# Side-chain replacements in a minibinder against the exodeoxyribonuclease 7 small subunit

The target is the exodeoxyribonuclease 7 small subunit from Gemella.

Target sequence: MAKENFESNLINLEKIVSELESGQLSLEESLEKYKKGIDLVKKCNTIIENAEKEVHRLTEDIKTNE

Starting binder sequence: MSAARRRELLRTREADFRKFVAEGMSREDAEELAKLIFELLVAAAEFREKRRRIVEFVRSSPPDLQDIMINEMPSVRAEME

Structure prediction before any mutation:
């Protein structure tokens, strides 16, 4: 469940980026995709920030246990 | 981000502005929306770079710790290959 939400966020963000870059969207579609993209970027930023913190924490745990 | 990628995003911003004005949006609103979309595309590119840095950092870690790190971000594992 959490794994699916994470991959879905990444897949959807990449899809929205591709659509916005295509130049094929109408104004209404661009606004809609932008709104979704902002939400996804916020979610992805949170995920990456948590991953950065976890990597840092685990690295410190390795040093401490040695 | 590469210079070629930046140039592409700037072209998209200019094209979006012209398209939005052509579809009836005020010049001010069209400029703002095109800017917001450009900033979103830049943020997505920076996210990809941050993900790449994490993959490099994970690669220097013992395999057991790599599994723990990747468990939260399956796409990180894909980047390591």
């Amino acid at each position: 469940m959490a794994k699916e939400n994470f991959e879905s966020n990444l897949i959807n963000l990449e899809k929205i980026v591709s659509e916005l870059e295509s130049g094929q969207l109408s104004l209404e579609e661009s606004l809609e995709k932008y709104k979704k993209g902002i939400d996804l970027v916020k979610k992805c930023n949170t995920i990456i920030e948590n991953a950065e913190k976890e990597v840092h924490r685990l690295t410190e745990d390795i040093k401490t246990n040695e | 981000m590469s210079a070629a990628r930046r140039r592409e995003l700037l072209r998209t911003r200019e094209a979006d502005f012209r398209k939005f004005v052509a579809e009836g949006m005020s010049r001010e609103d069209a400029e703002e929306l095109a800017k917001l979309i450009f900033e979103l595309l830049v943020a997505a590119a920076e996210f990809r770079e941050k993900r790449r840095r994490i993959v490099e950092f994970v690669r220097s870690s013992p395999p057991d710790l790599q599994d723990i790190m990747i468990n939260e971000m399956p796409s990180v594992r894909a980047e390591m290959e």

All structures and outcomes described here come from computational prediction, and none has been measured in an experiment.

## Along the binder's second helix

The first variant carries F57->W in the binder's second helix, where the phenylalanine rests against target V55 and T59. It ranks about level with the starting sequence, which remains the working design. The tryptophan keeps target V55 and trades T59 for E52, so the larger ring seems to move the contact without improving it.

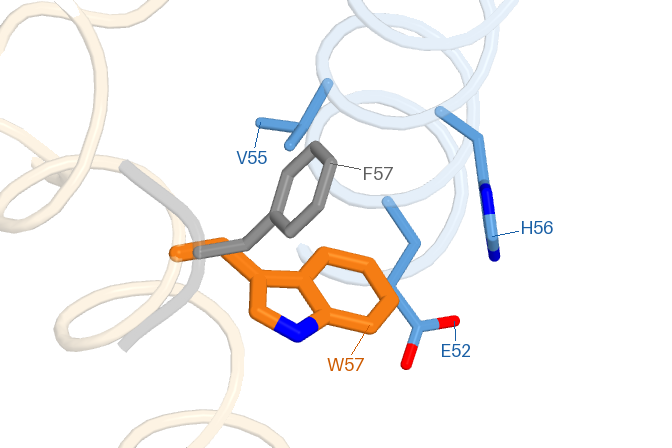
F57->W near target E52, V55 and H56, with the old binder laid onto the new pose, the old side chain gray, the new one orange and target residues blue. These views use one predicted model apiece and draw its polar contacts as dashes; the text goes by what most predictions agree on, which may be fewer bonds.

Next comes T12->K + I37->R + I68->Y. Binder I37 lies against target L20 and Y34, while T12 only grazes target L20 and E21, and I68 grazes target L58. The variant is predicted to bind far worse and cannot be placed reliably on the target. Putting a charged arginine against a hydrophobic patch is a plausible cause, although the three replacements cannot be separated.

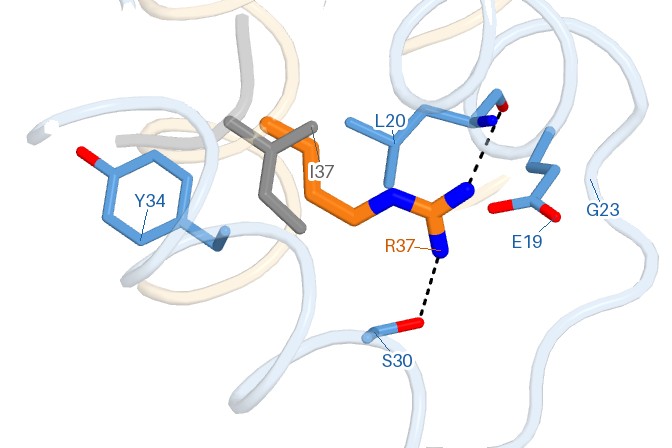
I37->R with target L20, S30 and Y34.

In L41->M, the original leucine meets target V17, L20 and E21. This variant ranks better and becomes the working design. Methionine touches the same residues, but its flexible, unbranched chain may let the helices settle differently. Binder T12 now contacts target E21 and binder R51 forms a salt bridge with target E7, while binder F47 and I54 give up some contacts.

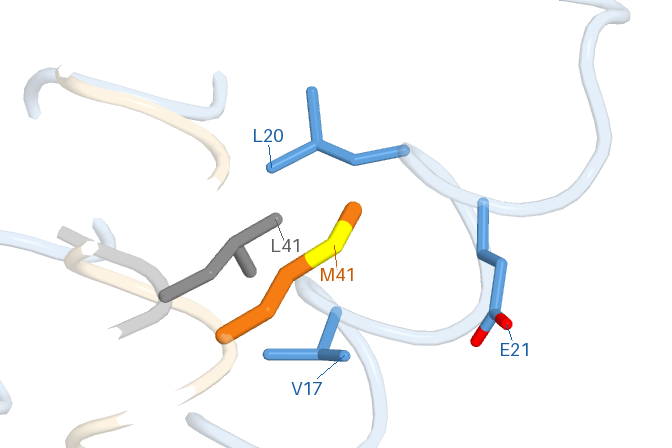
L41->M against target V17, L20 and E21.

## Around target L27, L13 and L31

Binder M25, in the loop after the first helix, leans on target L27. With M25->V, the design is a poorer predicted binder. Valine still reaches L27, but binder E23 loses its packing with target S26 and L27, and binder I37 loses target Y34. The shorter, branched side chain probably supports this corner less well.

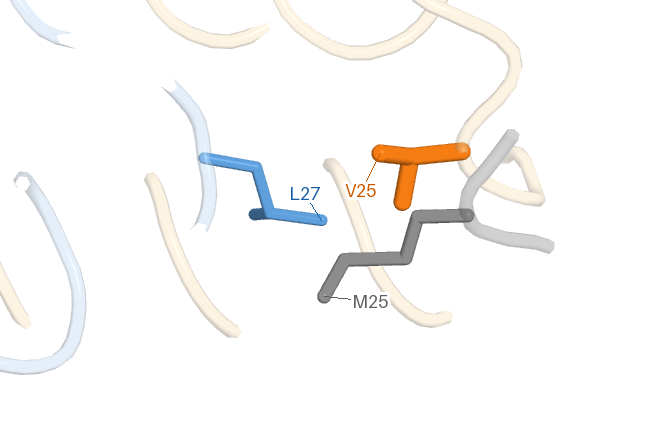
M25->V beside target L27.

The variant L9->V + A44->K + I68->Q alters binder A44, which sits against target L13, and two residues that merely brush the target, L9 at E21 and I68 at E54. It is far inferior by the score, and its binding geometry is uncertain. Lysine's charge may be unwelcome beside the target leucine, though either companion replacement could contribute.

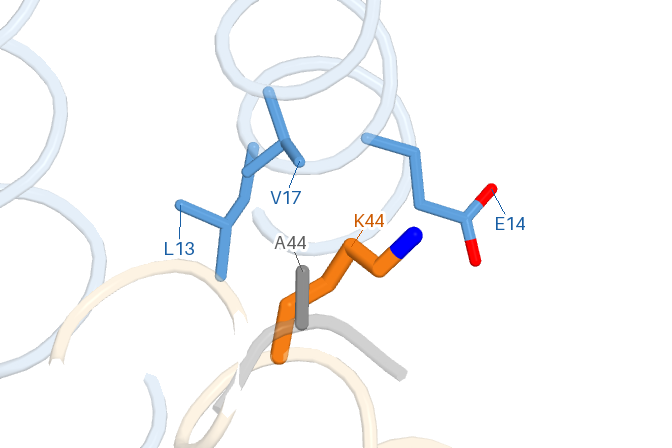
A44->K with target L13, E14 and V17.

L33->A replaces a second-helix leucine that contacts target L31. The result is expected to be a much weaker binder, and no dependable arrangement of the complex emerges. Alanine leaves only a methyl group, which suggests that this site needs more hydrophobic bulk.

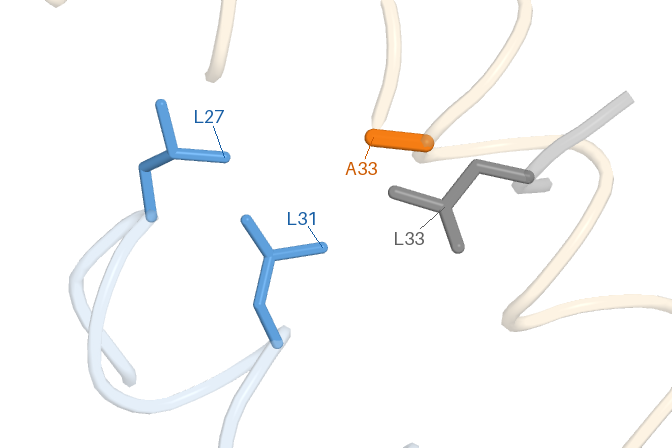
L33->A near target L27 and L31.

L33->F exchanges that same leucine, with its contact to target L31, for an aromatic residue. The variant is predicted to bind better and is adopted as the working design. The ring spans target L27, S30, L31 and Y34, apparently filling space that leucine leaves open. The binder also shifts, gaining contacts with target I48, E54 and T59 while its I37 leaves target Y34 and its L65 leaves target L58, so the benefit may not be wholly local.

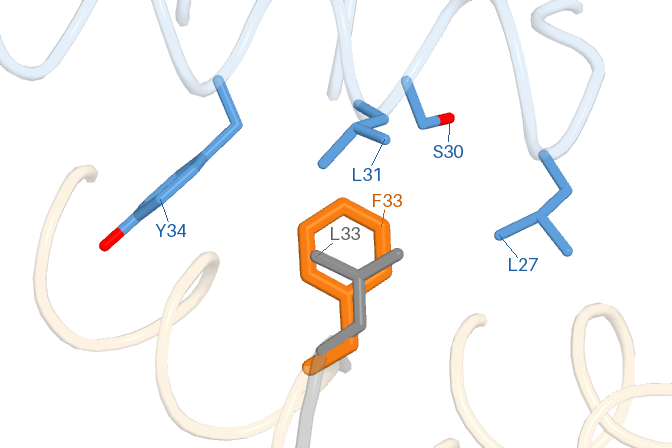
L33->F among target L27, S30, L31 and Y34.

K19->L + F20->Y + F33->M changes the same region. Binder K19 donates a hydrogen bond to the backbone of target L25, F20 touches target L27 and S30, and F33 covers the patch just described. The combination ranks far worse, with no trustworthy placement on the target. Leucine cannot make the side-chain hydrogen bond, tyrosine adds a hydroxyl to accommodate, and methionine lacks the ring; any of these could matter.

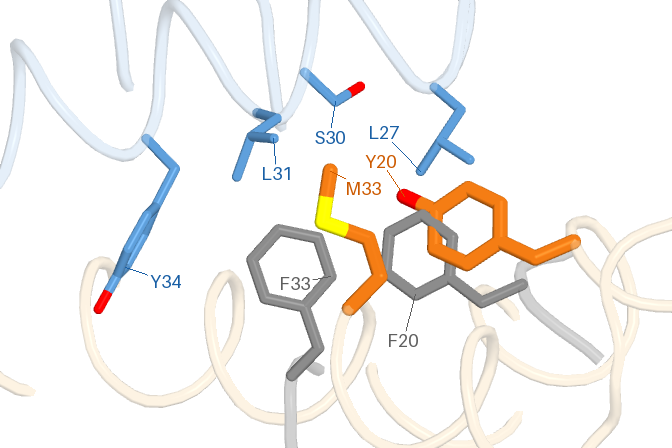
F33->M + F20->Y with target L27, S30, L31 and Y34.

## The target's first helix

In F20->V + R48->L + P74->Y, the original R48 forms salt bridges with target E7 and E14 and lies along L10. Binder F20 contacts target L27 and S30, and binder P74 hardly reaches target E54. This is a far poorer predicted binder, whose position on the target is unresolved. Losing an aromatic contact and the charge pairing together is a likely explanation.

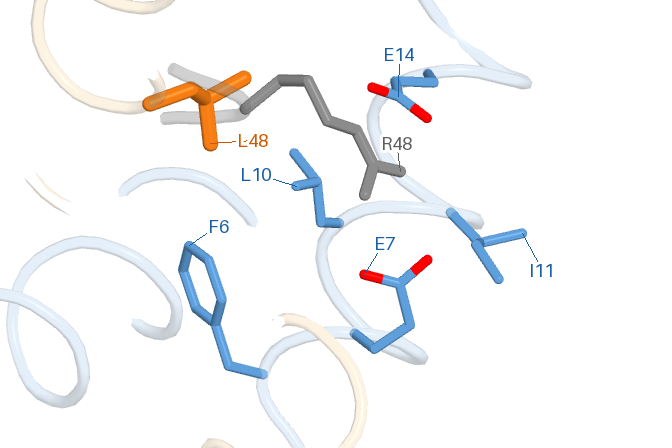
R48->L near target E7, L10 and E14, with the variant laid onto the earlier design's pose.

R48->T changes only that arginine, the partner of target E7, L10 and E14. The variant ranks worse. Threonine makes a hydrogen bond to E14, but is too short and uncharged to reproduce the other interactions, which suggests that this acidic stretch favors a long, positive side chain. Farther away, binder S75 also loses a hydrogen bond to target E54.

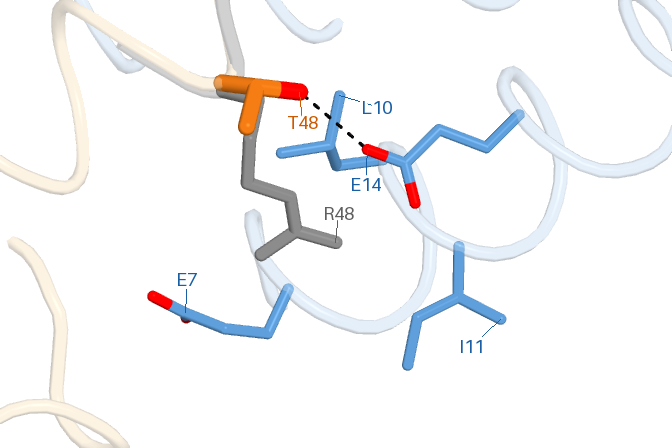
R48->T with target E7, L10, I11 and E14.

M25->Y + M41->N + V76->M involves three separate sites. Binder M25 touches target L27, M41 meets target V17, L20 and E21, and V76 both contacts target E54 and makes a backbone hydrogen bond with it. Binding is predicted to be far worse, and the complex is too uncertain for contacts to be read. A short, polar asparagine probably suits target V17 and L20 poorly, but its effect is not isolated.

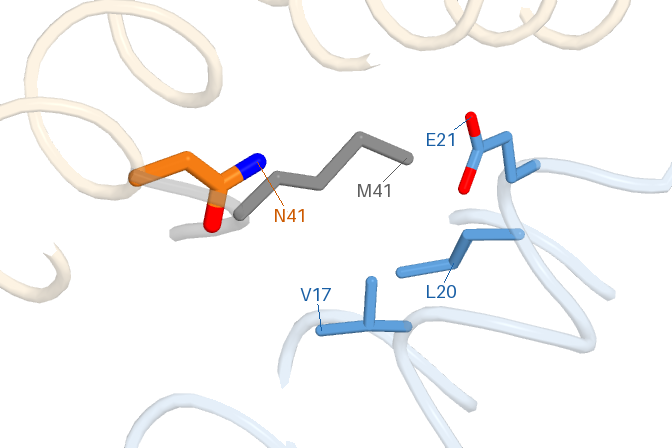
M41->N near target V17, L20 and E21, with the variant laid onto the earlier design's pose.

## The patches around target E54 and Y34

S75->Y lies in the binder's fourth helix, where serine touches target N50 and A51 and hydrogen-bonds to E54 through both backbone and side chain. By the score, the variant is inferior. Tyrosine reaches target F6, I48 and A51 instead, and this hydrophobic contact apparently fails to repay the lost hydrogen bonds.

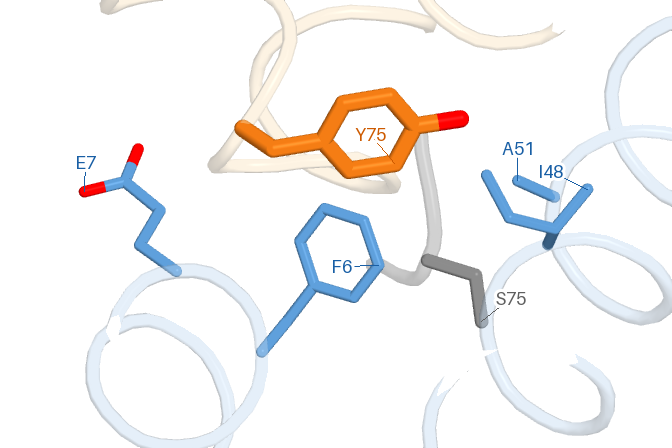
S75->Y near target F6, I48 and A51, with the old binder laid onto the new pose.

F33->V replaces the ring lying across target L27, S30, L31 and Y34. It ranks far worse than the working design. Valine retains only L31, and some distant contacts with target E54 and T59 disappear. Together with the alanine result, this suggests that position 33 needs size and reach as well as hydrophobicity.

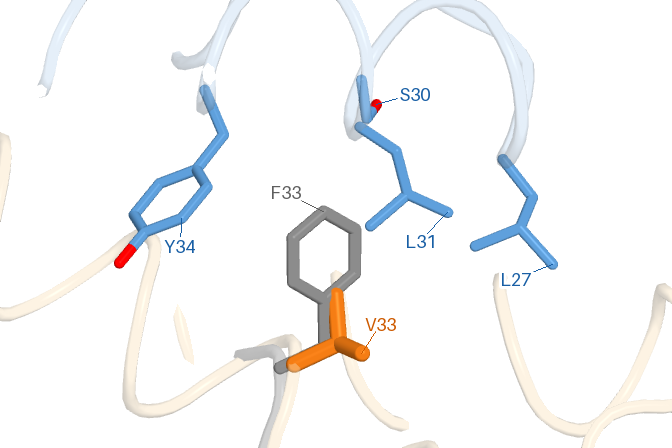
F33->V with target L27, S30, L31 and Y34.

Binder M73, in the loop before the fourth helix, contacts target E54 and L58. M73->K leaves predicted binding essentially unchanged and is not carried forward. Lysine stays against E54, without forming a salt bridge, and loses L58. Merely placing opposite charges near each other seems to bring no net benefit here.

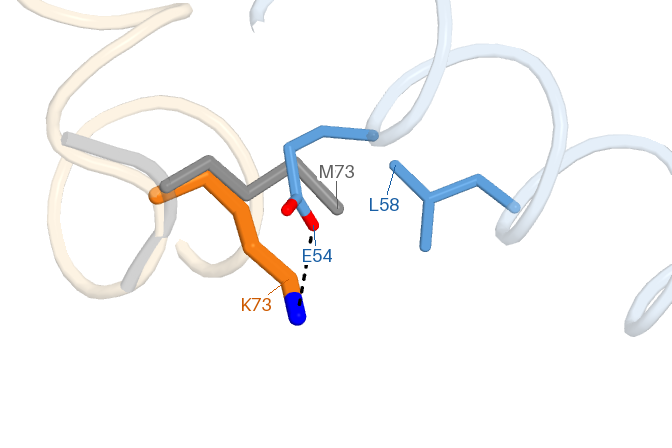
M73->K beside target E54 and L58.

## The central helical face and target F6

In F47->I + L65->F + E81->Q, binder F47 starts among target F6, L13, V41, C44, N45 and I48. Binder L65 touches target I62, and the terminal E81 has no consistent partner. The variant is superior by the score, so all three replacements enter the working design.

The new isoleucine gains target L10 while releasing L13 and I48, binder F65 adds target L58, and Q81 still makes no lasting contact. Binder I68 and M69 also gain contacts. A better fit at position 47 or closer packing of the third helix could explain the result, but no single replacement can be credited.

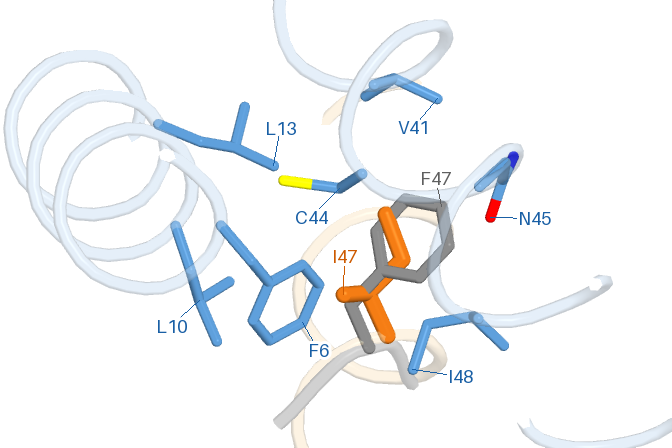
F47->I among target F6, L10, L13, V41, C44, N45 and I48.

L36->G removes a second-helix side chain that rests on target Y34. The ranking scarcely moves, and the working design keeps its leucine. Glycine makes only a glancing contact with Y34, so this leucine appears dispensable, perhaps because binder F33 and L40 also cover the tyrosine.

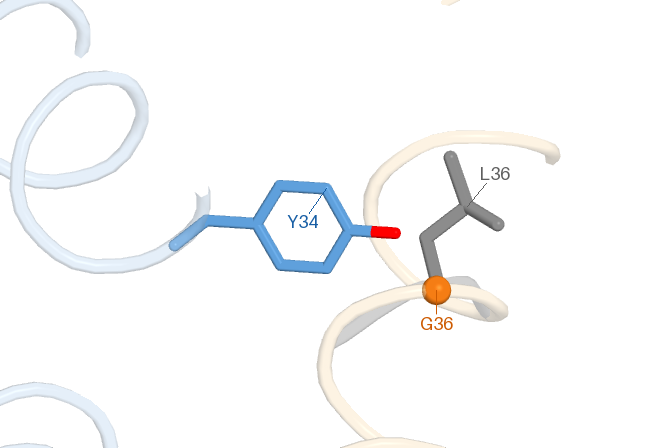
L36->G beside target Y34.

A44->Y puts a large ring where alanine meets target L13. The variant is expected to bind about equally well, and alanine stays. Tyrosine contacts target L10, L13, E14 and V17 and hydrogen-bonds to E14. Meanwhile, binder M41 loses target V17, and binder I47 and R48 lose target L10, so the ring seems largely to take over surface from its neighbors.

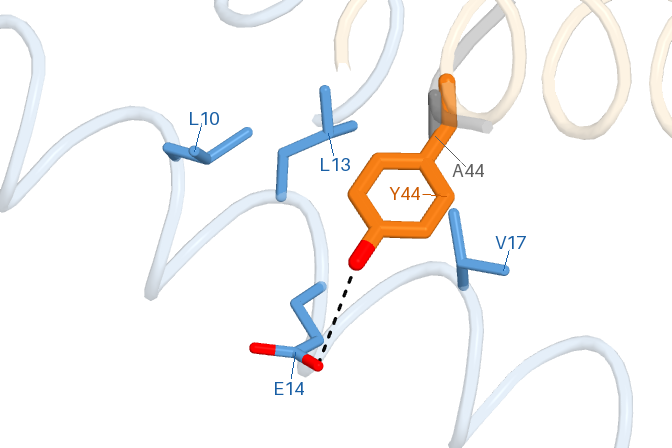
A44->Y with target L10, L13, E14 and V17.

E79->L changes a fourth-helix glutamate that has no persistent contact with the target. This variant is a better predicted binder and becomes the working design. Leucine settles against target F6, I47, I48 and A51, a nonpolar patch that probably suits it better than a carboxylate. Tyrosine at binder position 75 reaches much the same patch, but L79 does so while preserving the hydrogen bonds from S75 to target E54.

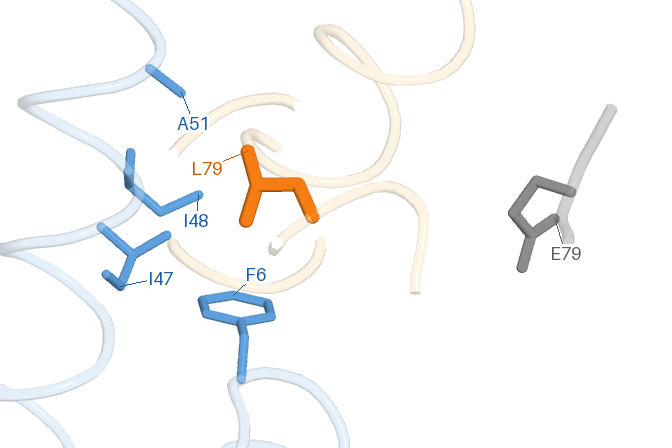
E79->L near target F6, I47, I48 and A51, with the old binder laid onto the new pose.

## The whole interface

The best design overall carries L33->F + L41->M + F47->I + L65->F + E79->L + E81->Q. It is predicted to bind far better than the starting design, and its interface is modelled with confidence.

Final binder sequence: MSAARRRELLRTREADFRKFVAEGMSREDAEEFAKLIFELMVAAAEIREKRRRIVEFVRSSPPDFQDIMINEMPSVRALMQ

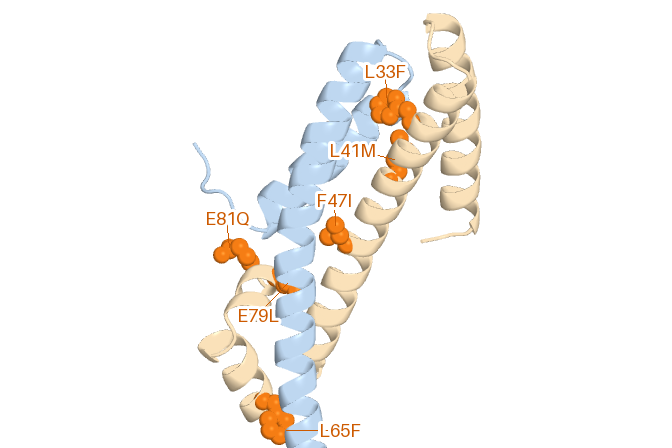
The final complex, with the target pale blue, the binder pale orange and the side chains that differ from the start as orange spheres.

The predictions favor a binder with well-fitted hydrophobic side chains along the target's helices. The clearest preference is at binder position 33, where phenylalanine covers target L27, S30, L31 and Y34. Methionine is favored at 41, against target V17 and L20, and at 25, beside target L27. Leucine at 79 suits the patch around target F6 and I48. Isoleucine at 47 and phenylalanine at 65 are supported only as a set with glutamine at 81.

The favored polar contacts come from arginine at binder position 48, paired with target E7 and E14, and serine at 75, hydrogen-bonded to target E54. Positions 36, 44, 57 and 73 each tolerate the single replacement tried there without a clear gain.

The predictions argue against small side chains at binder position 33, valine at 25, and giving up the polar interactions at 48 and 75. Less certainly, because the evidence comes from combined replacements, they also disfavor positive charge at 37 or 44 and a short polar residue at 41, all of which face hydrophobic parts of the target.